User: How can a nanobody grip a surface where oily methionine and aromatic side chains lie among charged arginine and glutamate? Covering the oily groups sheds water favorably, but burying a charge without a partner is costly. The target is a bacterial GIY-YIG domain-containing protein.

Target sequence: MKQRKFYVYIITNKNNTTFYIGVSDNLMRRMFEHRNELIDGFSKKYQLHKLVYFEEFNYIYNAIRREKQLKNWHRDWKINLIKKDNPNFKDLSEEWFEEMPKQVRHDKKRDSEISSG

Starting nanobody: QVQLQESGGGLVQPGGSLRLSCAASGSSISDFAVGWYRQDPGKGRELVALIFNDDVAYYAGSVKGRFTISRDNAKNTVYLEMSSLKPEDTAVYYCNAGGLGRRYGSERFWGQGTQVTVSS

Advisor: It has to match both shape and chemistry. Structures and binding changes here are a model's computed assessment of each interface, not measurements. Numbering runs sequentially along each chain, without an antibody scheme. Each candidate is built on, and compared with, the best design so far, the incumbent.

User: Take F52E, Y59H and G98E in the binder. Phe52 rests on target Met28, Arg29 and Phe32, Tyr59 meets target Arg105 and Asp107, and Gly98 grazes target Met28. What is your verdict: a help, a hindrance, or neither?

Advisor: A large predicted hindrance, so the starting design stays. No reliable pose emerges, and new contacts cannot be read. Two carboxylates near target Met28 may be costly, but no substitution can be blamed individually.

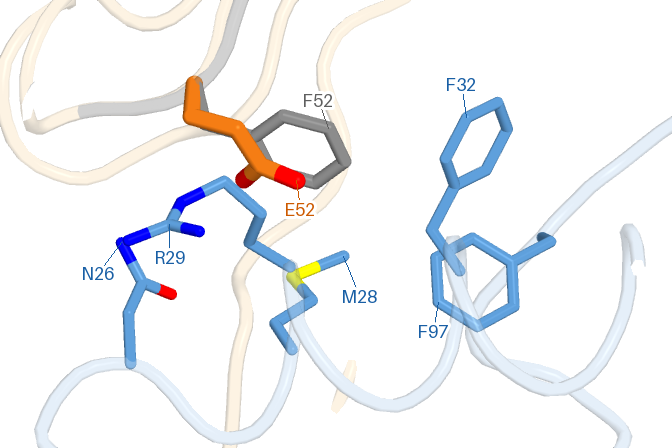
F52E is overlaid on the earlier pose by target Met28, Arg29 and Phe32, with the old side chain gray, the new one orange and target residues blue. Dashes in these pictures mark polar contacts in a single prediction; the description keeps to bonds found in a majority of the models.

User: Next are D55N, G99M and R108K. Asp55 skims target Lys109, Gly99 skims target Met28, and Arg108 forms a salt bridge with target Glu98. Is this candidate predicted to bind better?

Advisor: Yes, it is predicted to, and becomes the incumbent. The pose shifts: Lys108 hydrogen-bonds to the backbone of target Glu95, Met99 brushes target Lys2 and Met28, and Asn55 has no lasting contact. Binder Leu100 gains target Tyr7 and Leu27, while contacts with target Pro101, Arg105 and His106 are lost. Better seating of the CDR3 loop may explain the gain.

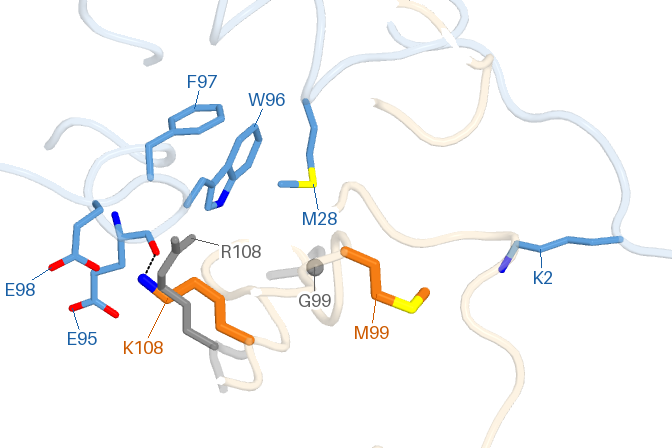
R108K and G99M are shown with target Lys2, Met28, Glu95 and Glu98.

User: Consider N53S and S106V. Asn53 hydrogen-bonds to target Asn26, and Ser106 lies against target Trp96. Do they disrupt the modelled association?

Advisor: No, predicted association is promoted, and both carry forward. In a shifted pose, Ser53 keeps the hydrogen bond and Val106 stays on the tryptophan. Binder Asp54 settles against target Asn26, while binder Arg103 loses a salt bridge to target Asp85. Valine plausibly suits an aromatic face better than serine, though its effect is not isolated.

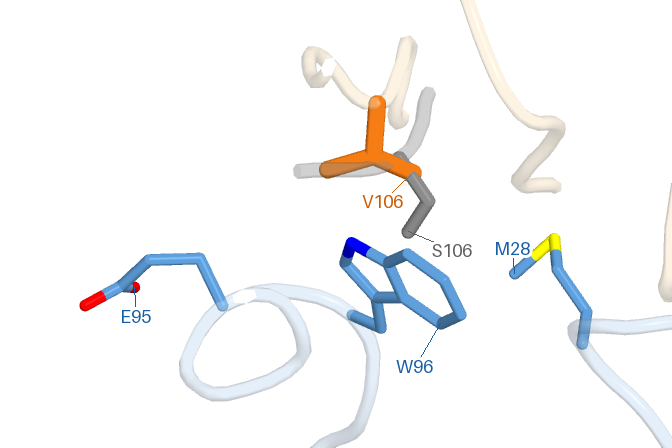
S106V is shown with target Met28, Glu95 and Trp96.

User: D31K reverses the charge of binder Asp31, which forms a salt bridge with target Lys2. Help, hindrance, or neither?

Advisor: Neither, really, in the prediction, so the incumbent stays. The pose moves and Lys31 finds no steady partner. The salt bridge probably contributes little, as is common when water competes for both charges.

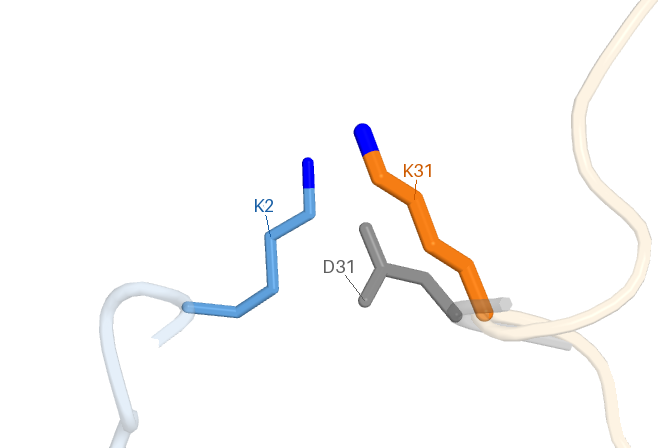
D31K is shown with target Lys2.

User: Binder Gly98 only grazes target Met28. Is predicted binding better with G98V?

Advisor: Yes, computed binding improves, making this the incumbent. Val98 nestles against target Met28 and Trp96. This lone substitution earns the credit, probably because it fills a hydrophobic space that glycine leaves empty.

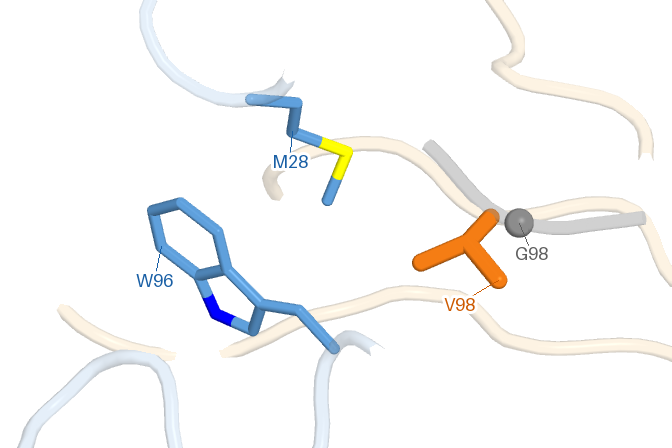
G98V is shown with target Met28 and Trp96.

User: Now F52R, V98R and R103Y. Phe52 touches target Met28, Arg29, Phe32 and Phe97, Val98 touches target Met28 and Trp96, and Arg103 brushes target Phe54. Is predicted association disrupted?

Advisor: Yes, severely, as modelled, and the candidate is dropped. Its placement is too uncertain to assign contacts. A likely cause is charge replacing two hydrophobic side chains, one of them beside the target's positive Arg29.

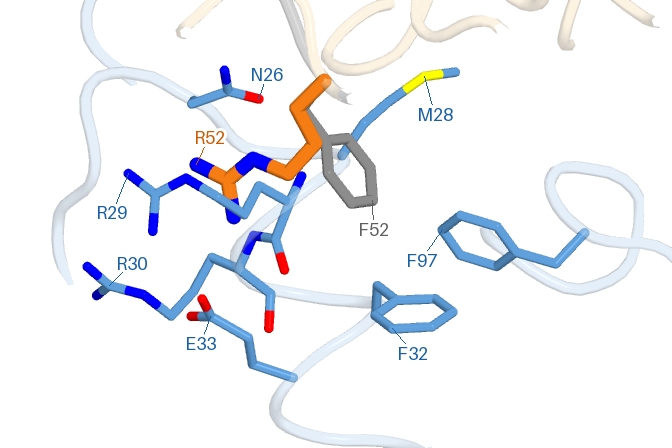
F52R is overlaid on the earlier pose by target Met28, Arg29, Phe32 and Phe97.

User: What is the verdict on Y58D, R103I and V106I? Tyr58 lies across target Arg29, Phe32, Glu33 and Leu38, hydrogen-bonding to that glutamate. Arg103 skims target Phe54, and Val106 rests on target Trp96.

Advisor: A predicted hindrance, so none is kept. Asp58 retains only target Phe32, Ile103 has no stable contact, and Ile106 meets target Glu95 and Trp96. Losing tyrosine's broad ring and hydroxyl seems the likeliest cost.

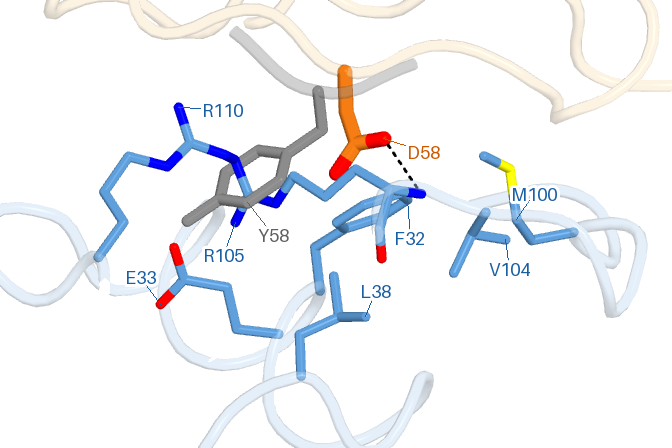
Y58D is shown with target Phe32, Glu33 and Leu38.

User: Is the nanobody expected to bind better with D54Q, Y59M and L100F? Asp54 hydrogen-bonds to target Asn26 and pairs with target Arg29. Tyr59 now has no steady contact, and Leu100 sits among target Tyr7, Leu27, Met28 and Trp96.

Advisor: No, predicted binding is far worse, and the incumbent holds. Gln54 loses both partners, Phe100 loses target Met28, and binder Phe52 leaves target Phe97. Met59 gains a backbone hydrogen bond to target Arg105 and contact with target Asp107, and binder Arg103 pairs with target Asp85. These gains apparently cannot offset the lost polar pairing and altered packing.

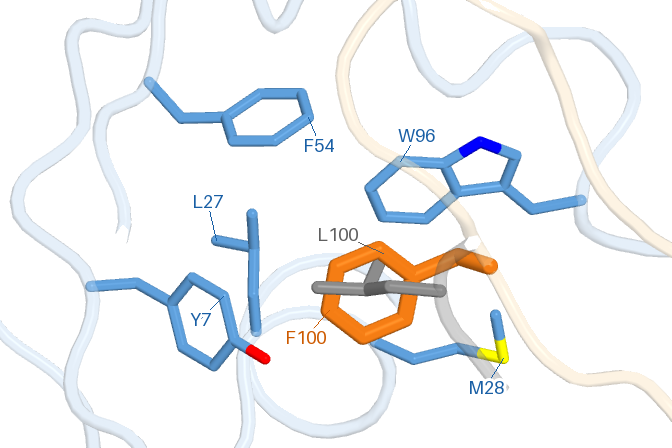
L100F is shown with target Tyr7, Leu27, Met28 and Trp96.

User: Try L100V, Y104R and K108G. Leu100 occupies that same hydrophobic patch, Tyr104 leans on target Phe54 and Leu92, and Lys108 now reaches target Glu98 as well as the Glu95 backbone. Are they predicted to disrupt association?

Advisor: Yes, computed association weakens, so they are discarded. The pose shifts, Val100 keeps only target Met28 and Trp96, Arg104 makes just glancing contacts, and Gly108 holds nothing. Shorter reach, lost aromatic packing and lost polar bonds could each contribute.

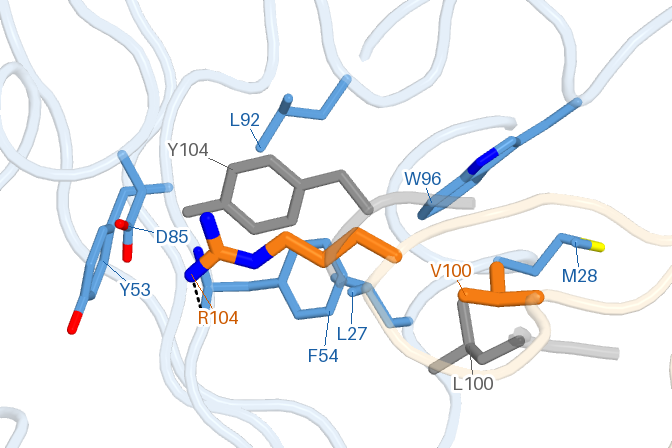
L100V and Y104R are shown with target Met28, Phe54, Leu92 and Trp96.

User: How do you judge D54L with R103Y? Asp54 engages target Asn26 and Arg29, while Arg103 hardly reaches target Phe54.

Advisor: A hindrance to predicted binding, leaving the incumbent in place. The binder shifts, and neither new residue keeps a contact. Leucine's side chain can form neither a hydrogen bond nor a salt bridge, which probably matters more than the change at 103.

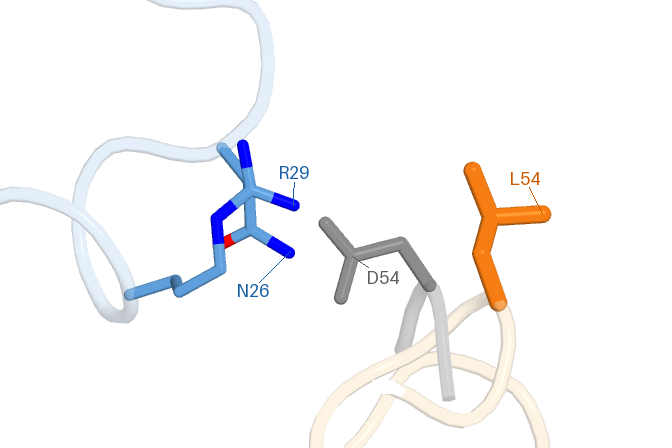
D54L is shown with target Asn26 and Arg29.

User: F52P and Y58R replace two binder rings, Phe52 on target Met28, Arg29, Phe32 and Phe97, and Tyr58 on target Arg29, Phe32, Glu33 and Leu38. Is modelled binding better?

Advisor: No, it is predicted to be far worse, and neither is retained. Pro52 touches only target Arg29. Arg58 keeps target Phe32 and pairs with target Glu33, but brings positive charge near target Arg29. Binder Asp54 also loses its hydrogen bond to target Asn26. A new salt bridge seems a poor exchange for two rings covering the helix.

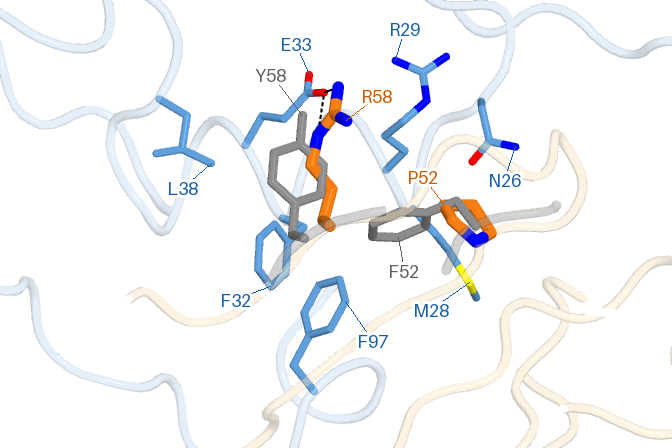
Y58R and F52P are shown with target Met28, Arg29, Phe32 and Glu33.

User: Take Y104G and K108D. Tyr104 rests on target Phe54 and Leu92, and Lys108 bonds to target Glu95 and Glu98. Are they expected to disrupt association?

Advisor: Yes, modelled association weakens, and neither is kept. The pose shifts, Gly104 only skims target Phe54 and Trp96, Asp108 has no steady partner, and binder Leu100 loses target Leu27. Removing the ring and placing an acid near glutamates may both hurt.

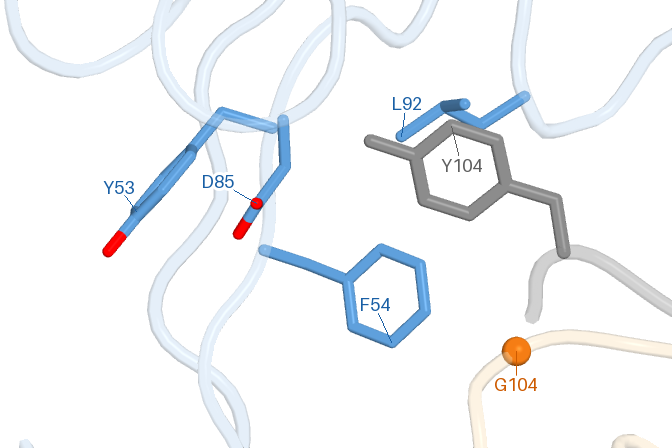
Y104G is shown with target Tyr53, Phe54, Asp85 and Leu92.

User: F52D alone replaces the binder ring touching target Met28, Arg29, Phe32 and Phe97. Is it a help, a hindrance, or neither?

Advisor: A large predicted hindrance, so Phe52 stays. In a shifted pose, Asp52 hydrogen-bonds to target Asn26 and forms a salt bridge with target Arg29, but abandons the hydrophobic partners. Binder Asp54 stops nestling against target Asn26 and Arg29 and gains a salt bridge to target Arg4. This isolates position 52, and suggests that hydrophobic coverage there outweighs new polar bonds.

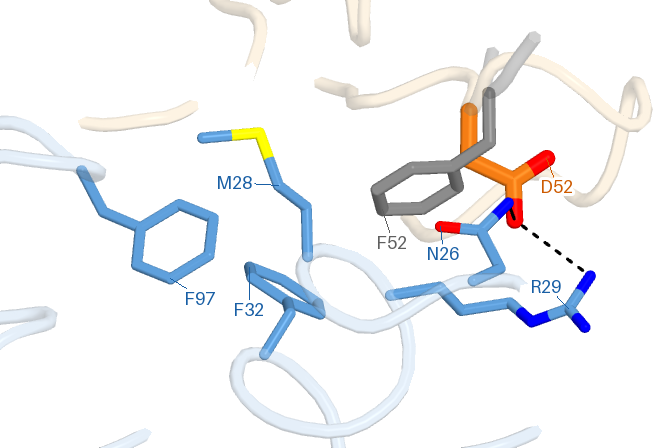
F52D is shown with target Asn26, Met28, Arg29, Phe32 and Phe97.

User: Now V98L, Y104W and K108R. Val98 touches target Met28 and Trp96, Tyr104 target Phe54 and Leu92, and Lys108 target Glu95 and Glu98. Is computed binding better?

Advisor: No, it is predicted to be about the same, so the incumbent remains. Leu98 keeps valine's partners. Trp104 adds target Tyr53, Asp85 and Asn86 and a hydrogen bond to the backbone of target Phe54. Arg108 bonds to the backbones of target Glu95 and Trp96, but both it and binder Trp110 lose target Glu98. Gains and losses may cancel.

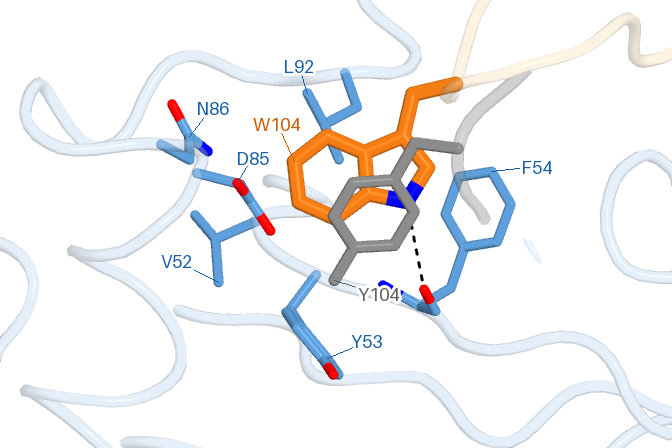
Y104W is shown with target Tyr53, Phe54, Asp85, Asn86 and Leu92.

User: Do L50P, Y58P and L100F disrupt the modelled association? Leu50 touches target Phe32 and Phe97, Tyr58 covers the target helix around Glu33, and Leu100 meets target Tyr7, Leu27, Met28 and Trp96.

Advisor: Yes, in the prediction, so they are set aside. The pose shifts and each proline keeps only target Phe32, although Phe100 adds target Phe54. The prolines probably cost packing and may strain the binder's backbone.

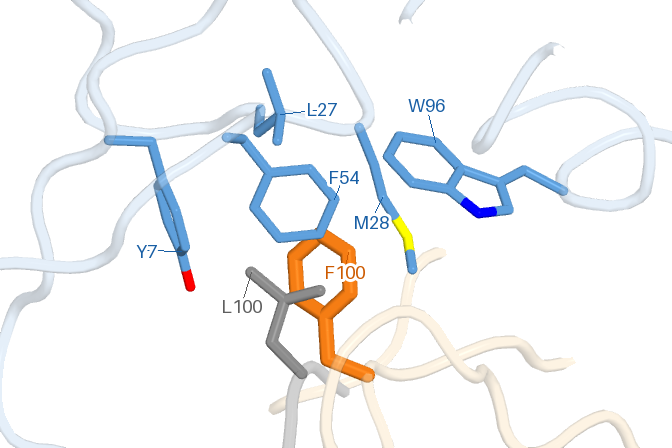
L100F is shown with target Tyr7, Leu27, Met28, Phe54 and Trp96.

User: Are S53I and Y58E a help, a hindrance, or neither? Ser53 hydrogen-bonds to target Asn26, and Tyr58 contacts target Arg29, Phe32, Glu33 and Leu38.

Advisor: A predicted hindrance, and the incumbent holds. Ile53 merely brushes target Asn26, while Glu58 keeps target Phe32 but sits near target Glu33. Lost hydrogen bonds, reduced packing and charge repulsion are all plausible causes.

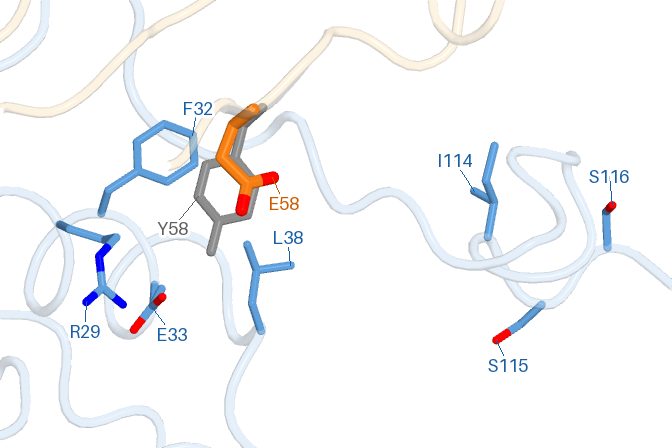
Y58E is shown with target Arg29, Phe32, Glu33 and Leu38.

User: Which design is best overall?

Advisor: The one carrying N53S, D55N, G98V, G99M, S106V and R108K. It has a confidently modelled interface and is predicted to bind far better than the start.

Final sequence: QVQLQESGGGLVQPGGSLRLSCAASGSSISDFAVGWYRQDPGKGRELVALIFSDNVAYYAGSVKGRFTISRDNAKNTVYLEMSSLKPEDTAVYYCNAVMLGRRYGVEKFWGQGTQVTVSS

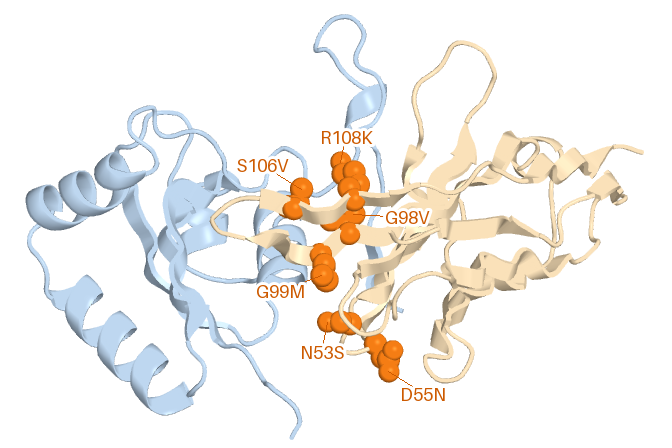
The final complex shows the target in pale blue and the binder in pale orange, with side chains that differ from the start as orange spheres.

User: What does this target want from a binder?

Advisor: The predictions favor aromatic binder residues at 52 and 58, covering the target helix around Arg29 and Phe32. They favor aliphatic side chains at 98, 100 and 106 around target Met28 and Trp96, and a ring at 104 against target Phe54 and Leu92. Polar partners complete the fit: a small hydrogen-bonding residue at 53 for target Asn26, aspartate at 54 for target Arg29, and a positive side chain at 108 near target Glu95 and Glu98.

They disfavor charge at 52, 58 or 98, proline in place of the CDR2 packing residues, and trimming the CDR3 contacts. The evidence is most direct for Phe52 and Val98, since the other preferences rest on combined substitutions.